The target was an XRE family transcriptional regulator, or possibly one domain of it. Its site spanned several helices and their connecting loops, mixing nonpolar side chains with charged and polar groups.

Target sequence: MENVQLASRIRAFRKLKGLTQQELAAGTGISLAILGTIERGNRKVSEQELERIASVLNISVEEMQGK

The binder was an antibody Fv, with residues numbered sequentially along each chain.

Starting design: VH: EVQLVQSGAEVKKPGSSVKVSCKASGYTFNRYNISWVRQAPGQGLEWMGEILPIIGKTYYAQKFQGRVTITADESTSTAYMELSSLRSEDTAVYYCARFTLSSKRKSNYWGQGTLVTVSS VL: NFMLTQPHSVSESPGKTVTISCTRSSGDIGVLPVQWYQQRPGSAPTTVIYRNNERPSGVPDRFSGSIDSSSNSASLTISGLKTEDEADYYCQSYDIGTVSWVFGGGTKLTVL

Folding the sequences together gives this model.
Amino acid sequence: MENVQLASRIRAFRKLKGLTQQELAAGTGISLAILGTIERGNRKVSEQELERIASVLNISVEEMQGK
Amino acid sequence: EVQLVQSGAEVKKPGSSVKVSCKASGYTFNRYNISWVRQAPGQGLEWMGEILPIIGKTYYAQKFQGRVTITADESTSTAYMELSSLRSEDTAVYYCARFTLSSKRKSNYWGQGTLVTVSS
Amino acid sequence: NFMLTQPHSVSESPGKTVTISCTRSSGDIGVLPVQWYQQRPGSAPTTVIYRNNERPSGVPDRFSGSIDSSSNSASLTISGLKTEDEADYYCQSYDIGTVSWVFGGGTKLTVL
Repeated sequence: MENVQLASRIRAFRKLKGLTQQELAAGTGISLAILGTIERGNRKVSEQELERIASVLNISVEEMQGK
Repeated sequence: EVQLVQSGAEVKKPGSSVKVSCKASGYTFNRYNISWVRQAPGQGLEWMGEILPIIGKTYYAQKFQGRVTITADESTSTAYMELSSLRSEDTAVYYCARFTLSSKRKSNYWGQGTLVTVSS
Repeated sequence: NFMLTQPHSVSESPGKTVTISCTRSSGDIGVLPVQWYQQRPGSAPTTVIYRNNERPSGVPDRFSGSIDSSSNSASLTISGLKTEDEADYYCQSYDIGTVSWVFGGGTKLTVL
């Protein structure tokens, strides 16, 4: 999945779960600045970051990627 | 190994509240949601709600909104479910459980259950 | 909101194969993974299938799960049926829209 498509899905799932960026950042241990860059599609998401995001959102990595 | 150990059975009067505990071990407590599920005698499983402990975010089934409160204490790795304004229909076994969709987790885990009996 | 509908009961003889269905009332069954739990009398549920068709360690390969998009259902299949398989079985999925877990009504399996 390209950065822009993944970024859009991350933001959509975060909003569905009712989380602010600050809350997702706190739960993942990813800084707010970096998370913002990820959600705007301006940064490649590492495997570790994606796993942490998927864990906090309680959604599989495959679902996060649209697979 | 992952374990979820719940507090013991309770007998309650209508109109009162009950608070059931669920102590987790064998994994990083604050990174996983804890759900609460109940099962009335002879009935099926009914999801009540869940909490993500690291940020304290809760989600409740619409049926229980306003009567159930789910909390977590990271320092003791313990989740709690409090159900208020108890009625006889609330007589059930209450389970805590760890449910996840993550592909990295091989199984979901259940506590042993806590019988709550509501009678006058 | 969607419901997961299971038959109330099924029965079959030892050595035979039984299939328990789990039909989703709205939205595609394949959108999010389905889990299956076994519950013996007096015991907490235990997982026999997760993510549609995966078995936890210790669950025999005679337990299998599948998804059928045309009937919008998941199925739990137990082959080589044994008397210890007699239990209640529940399917489960997740509703992103209501941020909630959903269980089927449960199926009592009798091994005659």

All structures were computed, and every change in binding described here is a prediction rather than a measurement.

## Design 1: heavy position 101

Heavy Leu101→Ser, in CDR-H3, left predicted binding unchanged. Leucine had rested against target Asn58 and Ile59, whereas the smaller serine only grazed them and Ser60. The salt bridge from light Arg51 to target Glu62 and the packing of light Tyr94 against target Lys17 also disappeared. The contacts did not explain why these losses cost so little. The starting design remained the running best.

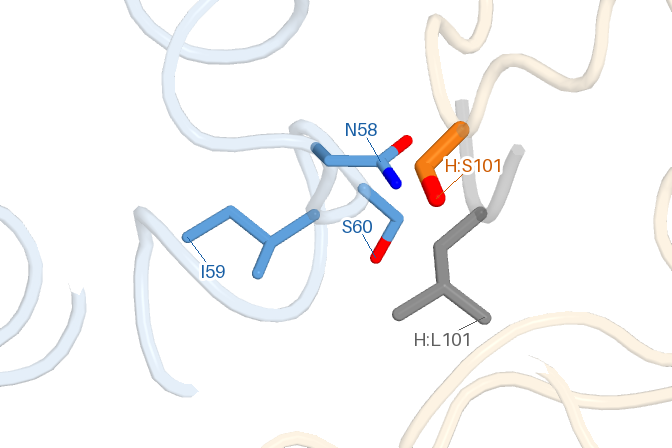
Heavy Leu101→Ser, with the old side chain in gray, the new one in orange, and target Asn58, Ile59 and Ser60 in blue. Throughout, dashed lines are the polar contacts of just the one model drawn; some don't hold up in repeat predictions, and the text doesn't count them.

## Design 2: heavy positions 57 and 105

Heavy Lys57→Tyr in CDR-H2, paired with heavy Arg105→Leu in CDR-H3, ranked lower and was dropped. The lysine had hydrogen-bonded to the backbone of target Gly18 and lain against Leu19, while the arginine had bonded to target Ser55. The variant could not be placed reliably on the target. Losing long, flexible hydrogen-bond donors may have mattered, but neither edit could be blamed individually.

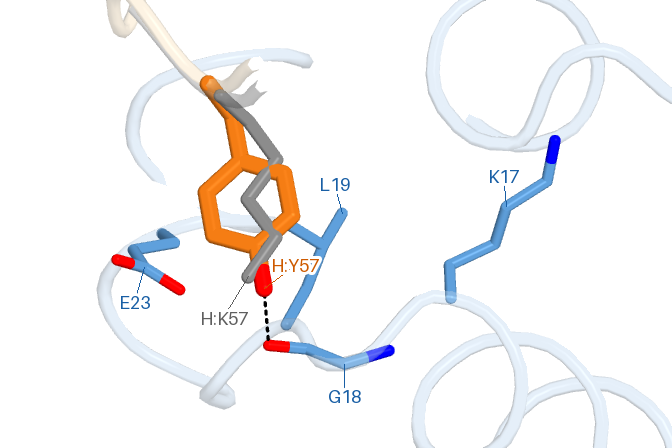
Heavy Lys57→Tyr beside target Lys17, Gly18, Leu19 and Glu23.

## Design 3: heavy position 33

With heavy Asn33→His in CDR-H1, predicted binding was greatly improved. Asparagine had scarcely reached target Asn58, but histidine settled against both Val56 and Asn58. Its larger, flat ring probably filled a gap while staying polar enough to suit the neighbouring amide. This design became the running best.

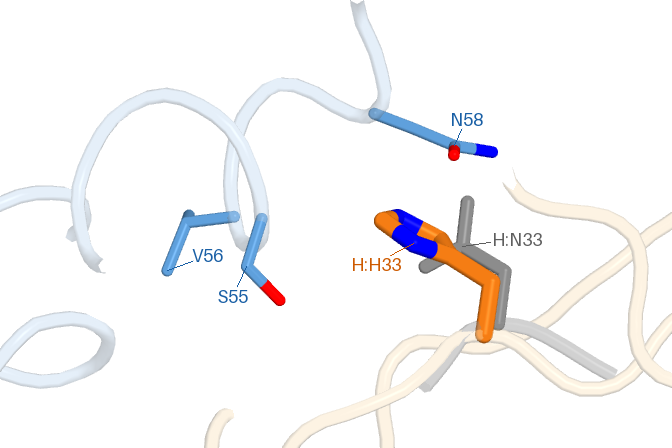
Heavy Asn33→His with target Ser55, Val56 and Asn58.

## Design 4: heavy positions 31, 32 and 55

Heavy Arg31→His and Tyr32→Leu in CDR-H1, together with heavy Ile55→Val in CDR-H2, ranked level with the running best. Histidine removed a positive charge near target Arg52 and traded a backbone hydrogen bond with target Ser55 for a bond to the backbone of Gly27. Leucine, like tyrosine, only brushed target Ser55, and valine leaned on target Glu23 where isoleucine had met Ala26. These exchanges may have been minor or may have cancelled out. None was kept.

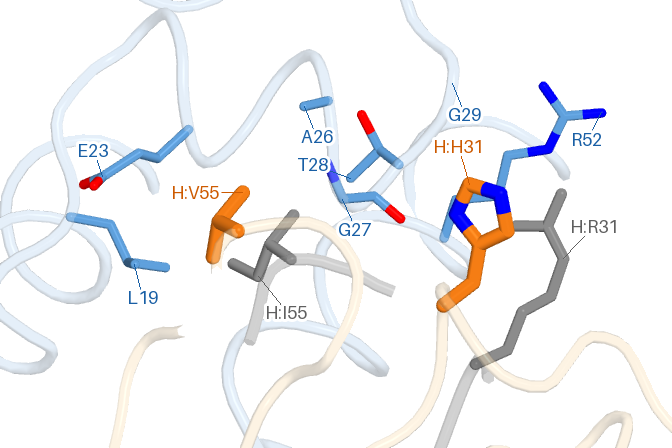
Heavy Arg31→His and Ile55→Val with target residues including Glu23, Ala26, Gly27 and Arg52.

## Design 5: heavy positions 31 and 104, light position 94

Combining heavy Arg31→Pro, heavy Lys104→Thr and light Tyr94→Arg made no appreciable difference to predicted binding. Proline removed the like-charge pairing with target Arg52 but lost the bond to Ser55, and the short threonine in CDR-H3 gave up most of lysine's contact with target Glu51.

In CDR-L3, arginine replaced tyrosine's hydrogen bond to target Lys17 with a nearby positive charge. It also lay against target Asn58 and bonded to its backbone, which may have offset the repulsion. The edits were set aside.

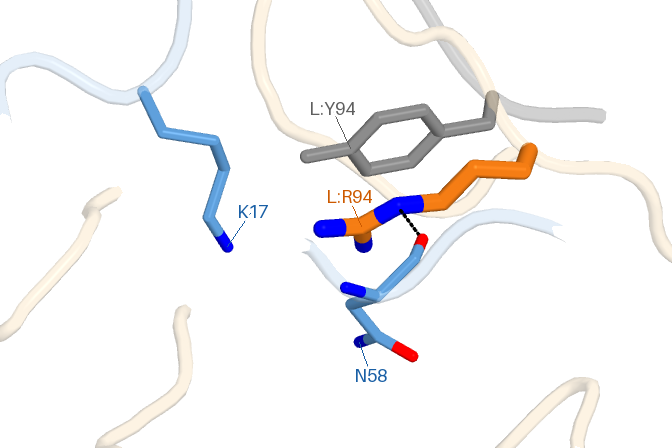
Light Tyr94→Arg near target Lys17 and Asn58.

## Design 6: heavy position 100

Predicted binding was unchanged by heavy Thr100→Gln in CDR-H3. In this background, both side chains made only glancing contact with target Asn58, so the longer amide apparently found no useful partner. Threonine stayed.

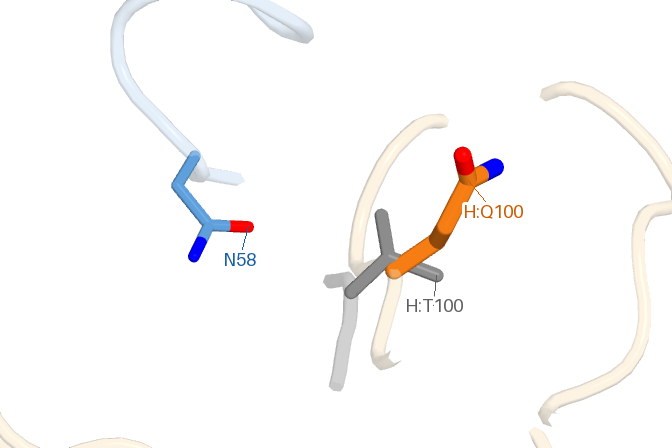
Heavy Thr100→Gln next to target Asn58.

## Design 7: heavy position 31

Heavy Arg31→Lys ranked about the same as the running best and was not adopted. Lysine kept the positive charge without arginine's close approach to target Arg52, but the backbone hydrogen bond to target Ser55 was lost. Together with designs 4 and 5, this suggested a tolerant position.

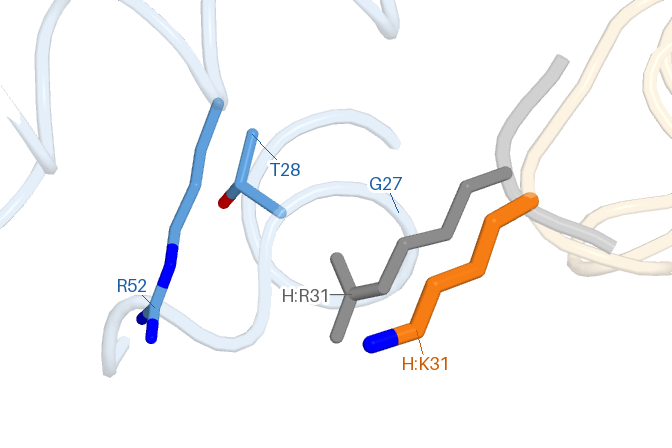
Heavy Arg31→Lys with target Gly27, Thr28 and Arg52.

## Design 8: heavy positions 50 and 103

The design carrying heavy Glu50→Tyr in CDR-H2 and heavy Ser103→Ala in CDR-H3 was predicted to bind far worse. Glutamate had been in marginal contact with target Asn58, as had serine with target Glu62, and no dependable binding arrangement emerged for the variant. Such slight contacts did not explain the size of the drop. A bulky ring may have crowded the interface, but the edits were never separated, and both were discarded.

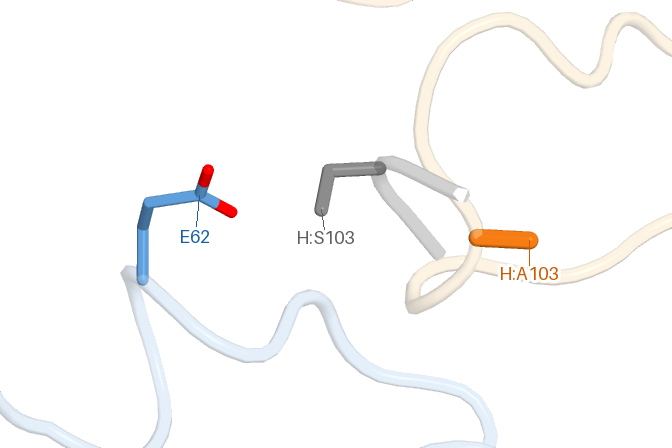
Heavy Ser103→Ala near target Glu62, with the variant laid onto the earlier design's pose.

## Design 9: light positions 32 and 33

Light Leu32→Glu and Pro33→Tyr, neighbours in CDR-L1, together improved predicted binding. Proline had made no lasting contact, whereas tyrosine lay against target Ser60 and hydrogen-bonded to Glu62. Light Ile96 also gained packing against target Lys17. Glutamate, however, replaced leucine's packing against target Glu63 with a like-charge pairing. The new contacts plausibly outweighed that repulsion, although the gain could be assigned only to the pair. Both edits entered the running best.

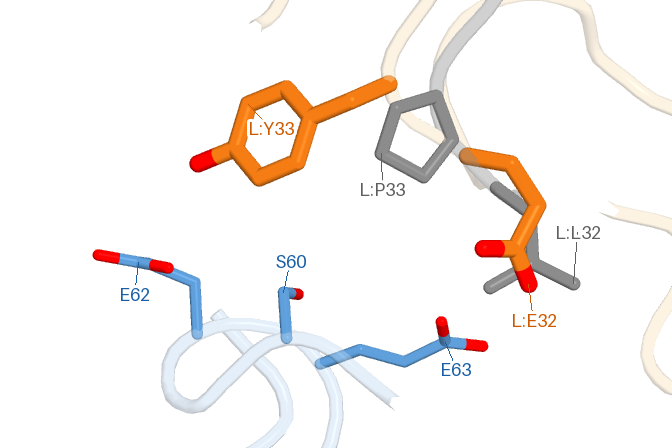
Light Leu32→Glu and Pro33→Tyr with target Ser60, Glu62 and Glu63.

## Design 10: heavy position 33

Heavy His33→Tyr ranked neither higher nor lower. Tyrosine preserved the packing against target Val56 and Asn58 and added a hydrogen bond to the Val56 backbone. Elsewhere, heavy Ile55 picked up target Glu23, and light Tyr94 shifted its packing from target Lys17 to Asn58. Either ring seemed able to fill this space, with no net benefit from the extra bond. Histidine was retained.

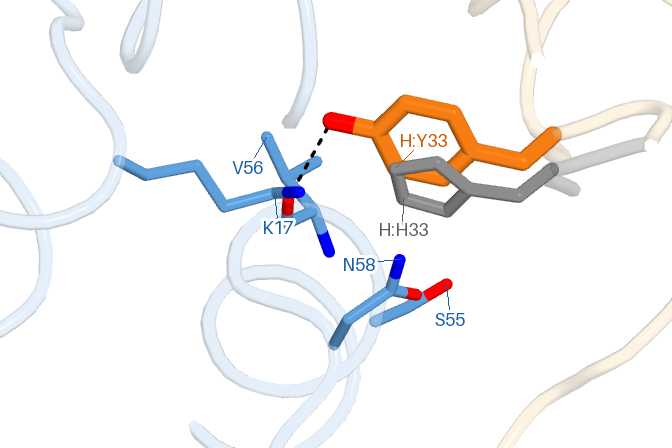
Heavy His33→Tyr among target Lys17, Ser55, Val56 and Asn58.

## Design 11: light positions 94, 96 and 101

Light Tyr94→Phe, Ile96→Val and Trp101→Gln, all in CDR-L3, sharply reduced predicted binding. Phenylalanine still touched target Lys17 but lacked the hydroxyl that had bonded to it. The shorter valine held on to target Phe13 and Leu16 while losing Lys17 and Ile59. Tryptophan and glutamine both merely skimmed target Asn58, though the large ring may have supported the antibody's own loops. Each edit's share of the loss was unclear, and none was carried forward.

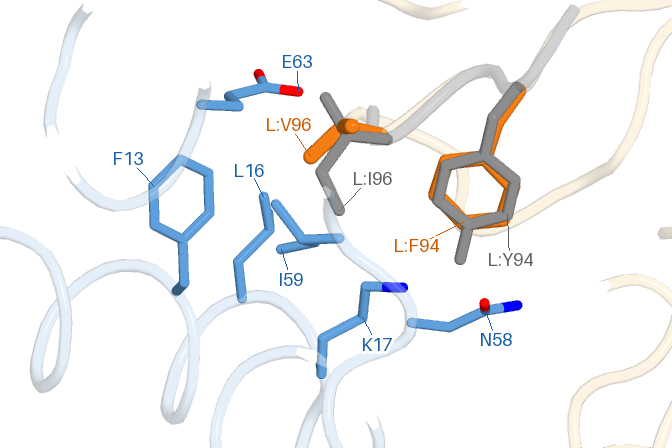
Light Ile96→Val and Tyr94→Phe with target residues including Phe13, Leu16, Lys17 and Ile59.

## Design 12: heavy position 59

Heavy Tyr59→Phe in CDR-H2 ranked far lower. The ring remained against target Lys17, but the hydrogen bond to that residue's backbone vanished, and new packing between heavy Ile55 and target Glu23 did not compensate. Because only a hydroxyl was removed, that bond was the likely cause, perhaps because its loss left a sheltered backbone group without a partner. Tyrosine stayed.

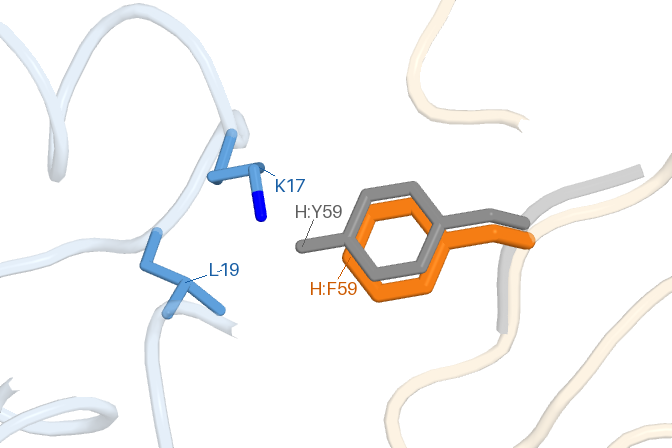
Heavy Tyr59→Phe beside target Lys17 and Leu19.

## Design 13: heavy position 32, light positions 28 and 30

A design with heavy Tyr32→Ala in CDR-H1 and light Asp28→Ser and Gly30→Arg in CDR-L1 was predicted to bind better. Of the old residues, only the tyrosine had even brushed the target, at Ser55, and none of the new ones made a persistent contact.

Light Glu32, however, now nestled against target Ser60 and hydrogen-bonded to its side chain and backbone. Meanwhile, light Tyr94 lost its packing against target Lys17, as did light Ile96 against target Leu16. The benefit was probably indirect, perhaps from a reshaped, more positive CDR-L1 facing an acidic patch. All three edits passed into the running best as a group.

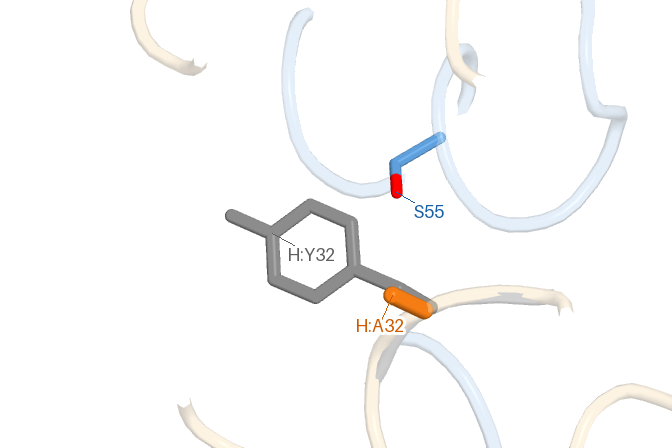
Heavy Tyr32→Ala near target Ser55.

## Design 14: light position 94

On its own, light Tyr94→Phe reduced predicted binding. Tyrosine had hydrogen-bonded to target Lys17 and packed against Asn58 and Ile59, while phenylalanine kept only faint contact with Lys17 and Asn58. Light Ile96 regained target Leu16, but light Glu32 lost its packing against target Glu63. A polar group probably helped seat this side chain, which would also fit the tolerated arginine of design 5, with its alternative hydrogen bond. The edit was dropped.

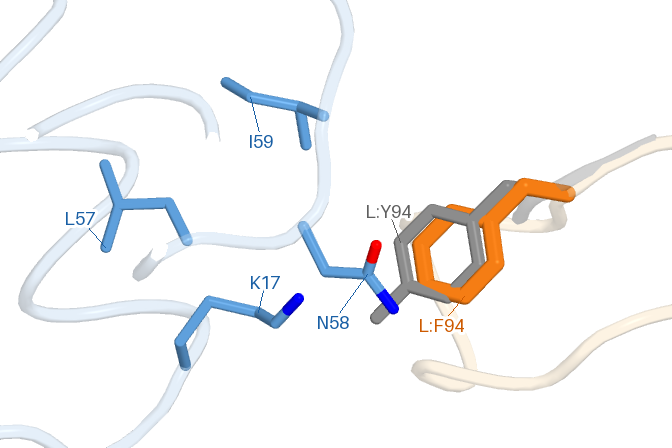
Light Tyr94→Phe with target Lys17, Leu57, Asn58 and Ile59.

## Design 15: light position 33

Light Tyr33→Gly ranked lower than the running best and was not kept. Removing the side chain erased its packing against target Ser60 and Glu62 and its hydrogen bond to Glu62. Neighbouring light Glu32 also lost its hold on target Ser60, although light Ile96 recovered target Leu16. The tyrosine thus appeared both to engage the target and to steady the loop, which flexible glycine may have loosened.

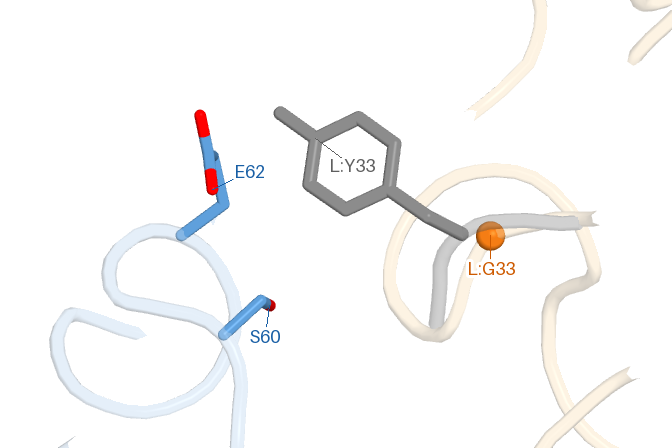
Light Tyr33→Gly beside target Ser60 and Glu62.

## The best design and the target's preferences

Design 13 was the best overall and ranked far higher than the start, with a confidently predicted interface. It carried heavy Tyr32→Ala and Asn33→His, plus light Asp28→Ser, Gly30→Arg, Leu32→Glu and Pro33→Tyr.

Final design: VH: EVQLVQSGAEVKKPGSSVKVSCKASGYTFNRAHISWVRQAPGQGLEWMGEILPIIGKTYYAQKFQGRVTITADESTSTAYMELSSLRSEDTAVYYCARFTLSSKRKSNYWGQGTLVTVSS VL: NFMLTQPHSVSESPGKTVTISCTRSSGSIRVEYVQWYQQRPGSAPTTVIYRNNERPSGVPDRFSGSIDSSSNSASLTISGLKTEDEADYYCQSYDIGTVSWVFGGGTKLTVL

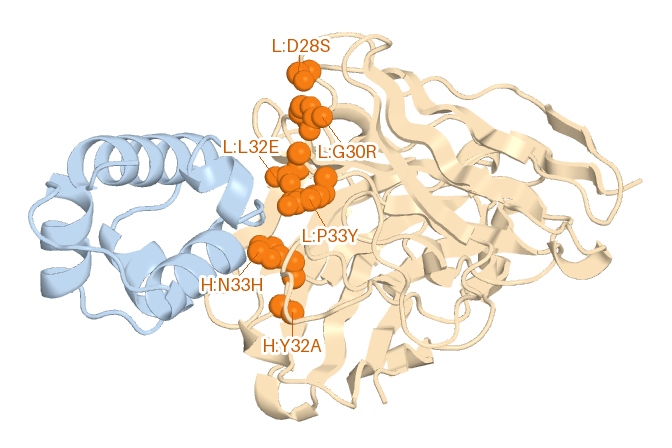
The whole final complex, with the target in pale blue, the binder in pale orange, and side chains that differ from the start as orange spheres.

Around target Lys17, the predictions favored side chains that both packed and hydrogen-bonded, with heavy Tyr59 reaching its backbone and light Tyr94 its side chain. Nearby, light Ile96 supplied nonpolar bulk against target Phe13 and Ile59, and heavy Lys57 bonded to the backbone of target Gly18, though neither was edited alone. Against target Val56 and Asn58, the preference was for a ring at heavy position 33, either histidine or tyrosine. Along target Ser60 and Glu62, it was for light Tyr33, accompanied by the hydrogen bonds of light Glu32 and the salt bridge of light Arg51.

The predictions argued against removing the hydroxyl from heavy Tyr59 or light Tyr94, or the side chain from light Tyr33. Combined edits also suggested caution over bulky rings in place of heavy Lys57 or heavy Glu50, the latter bonded to target Asn58 in the final model. Heavy positions 31, 100 and 101 tolerated the substitutions tried but offered no predicted gain.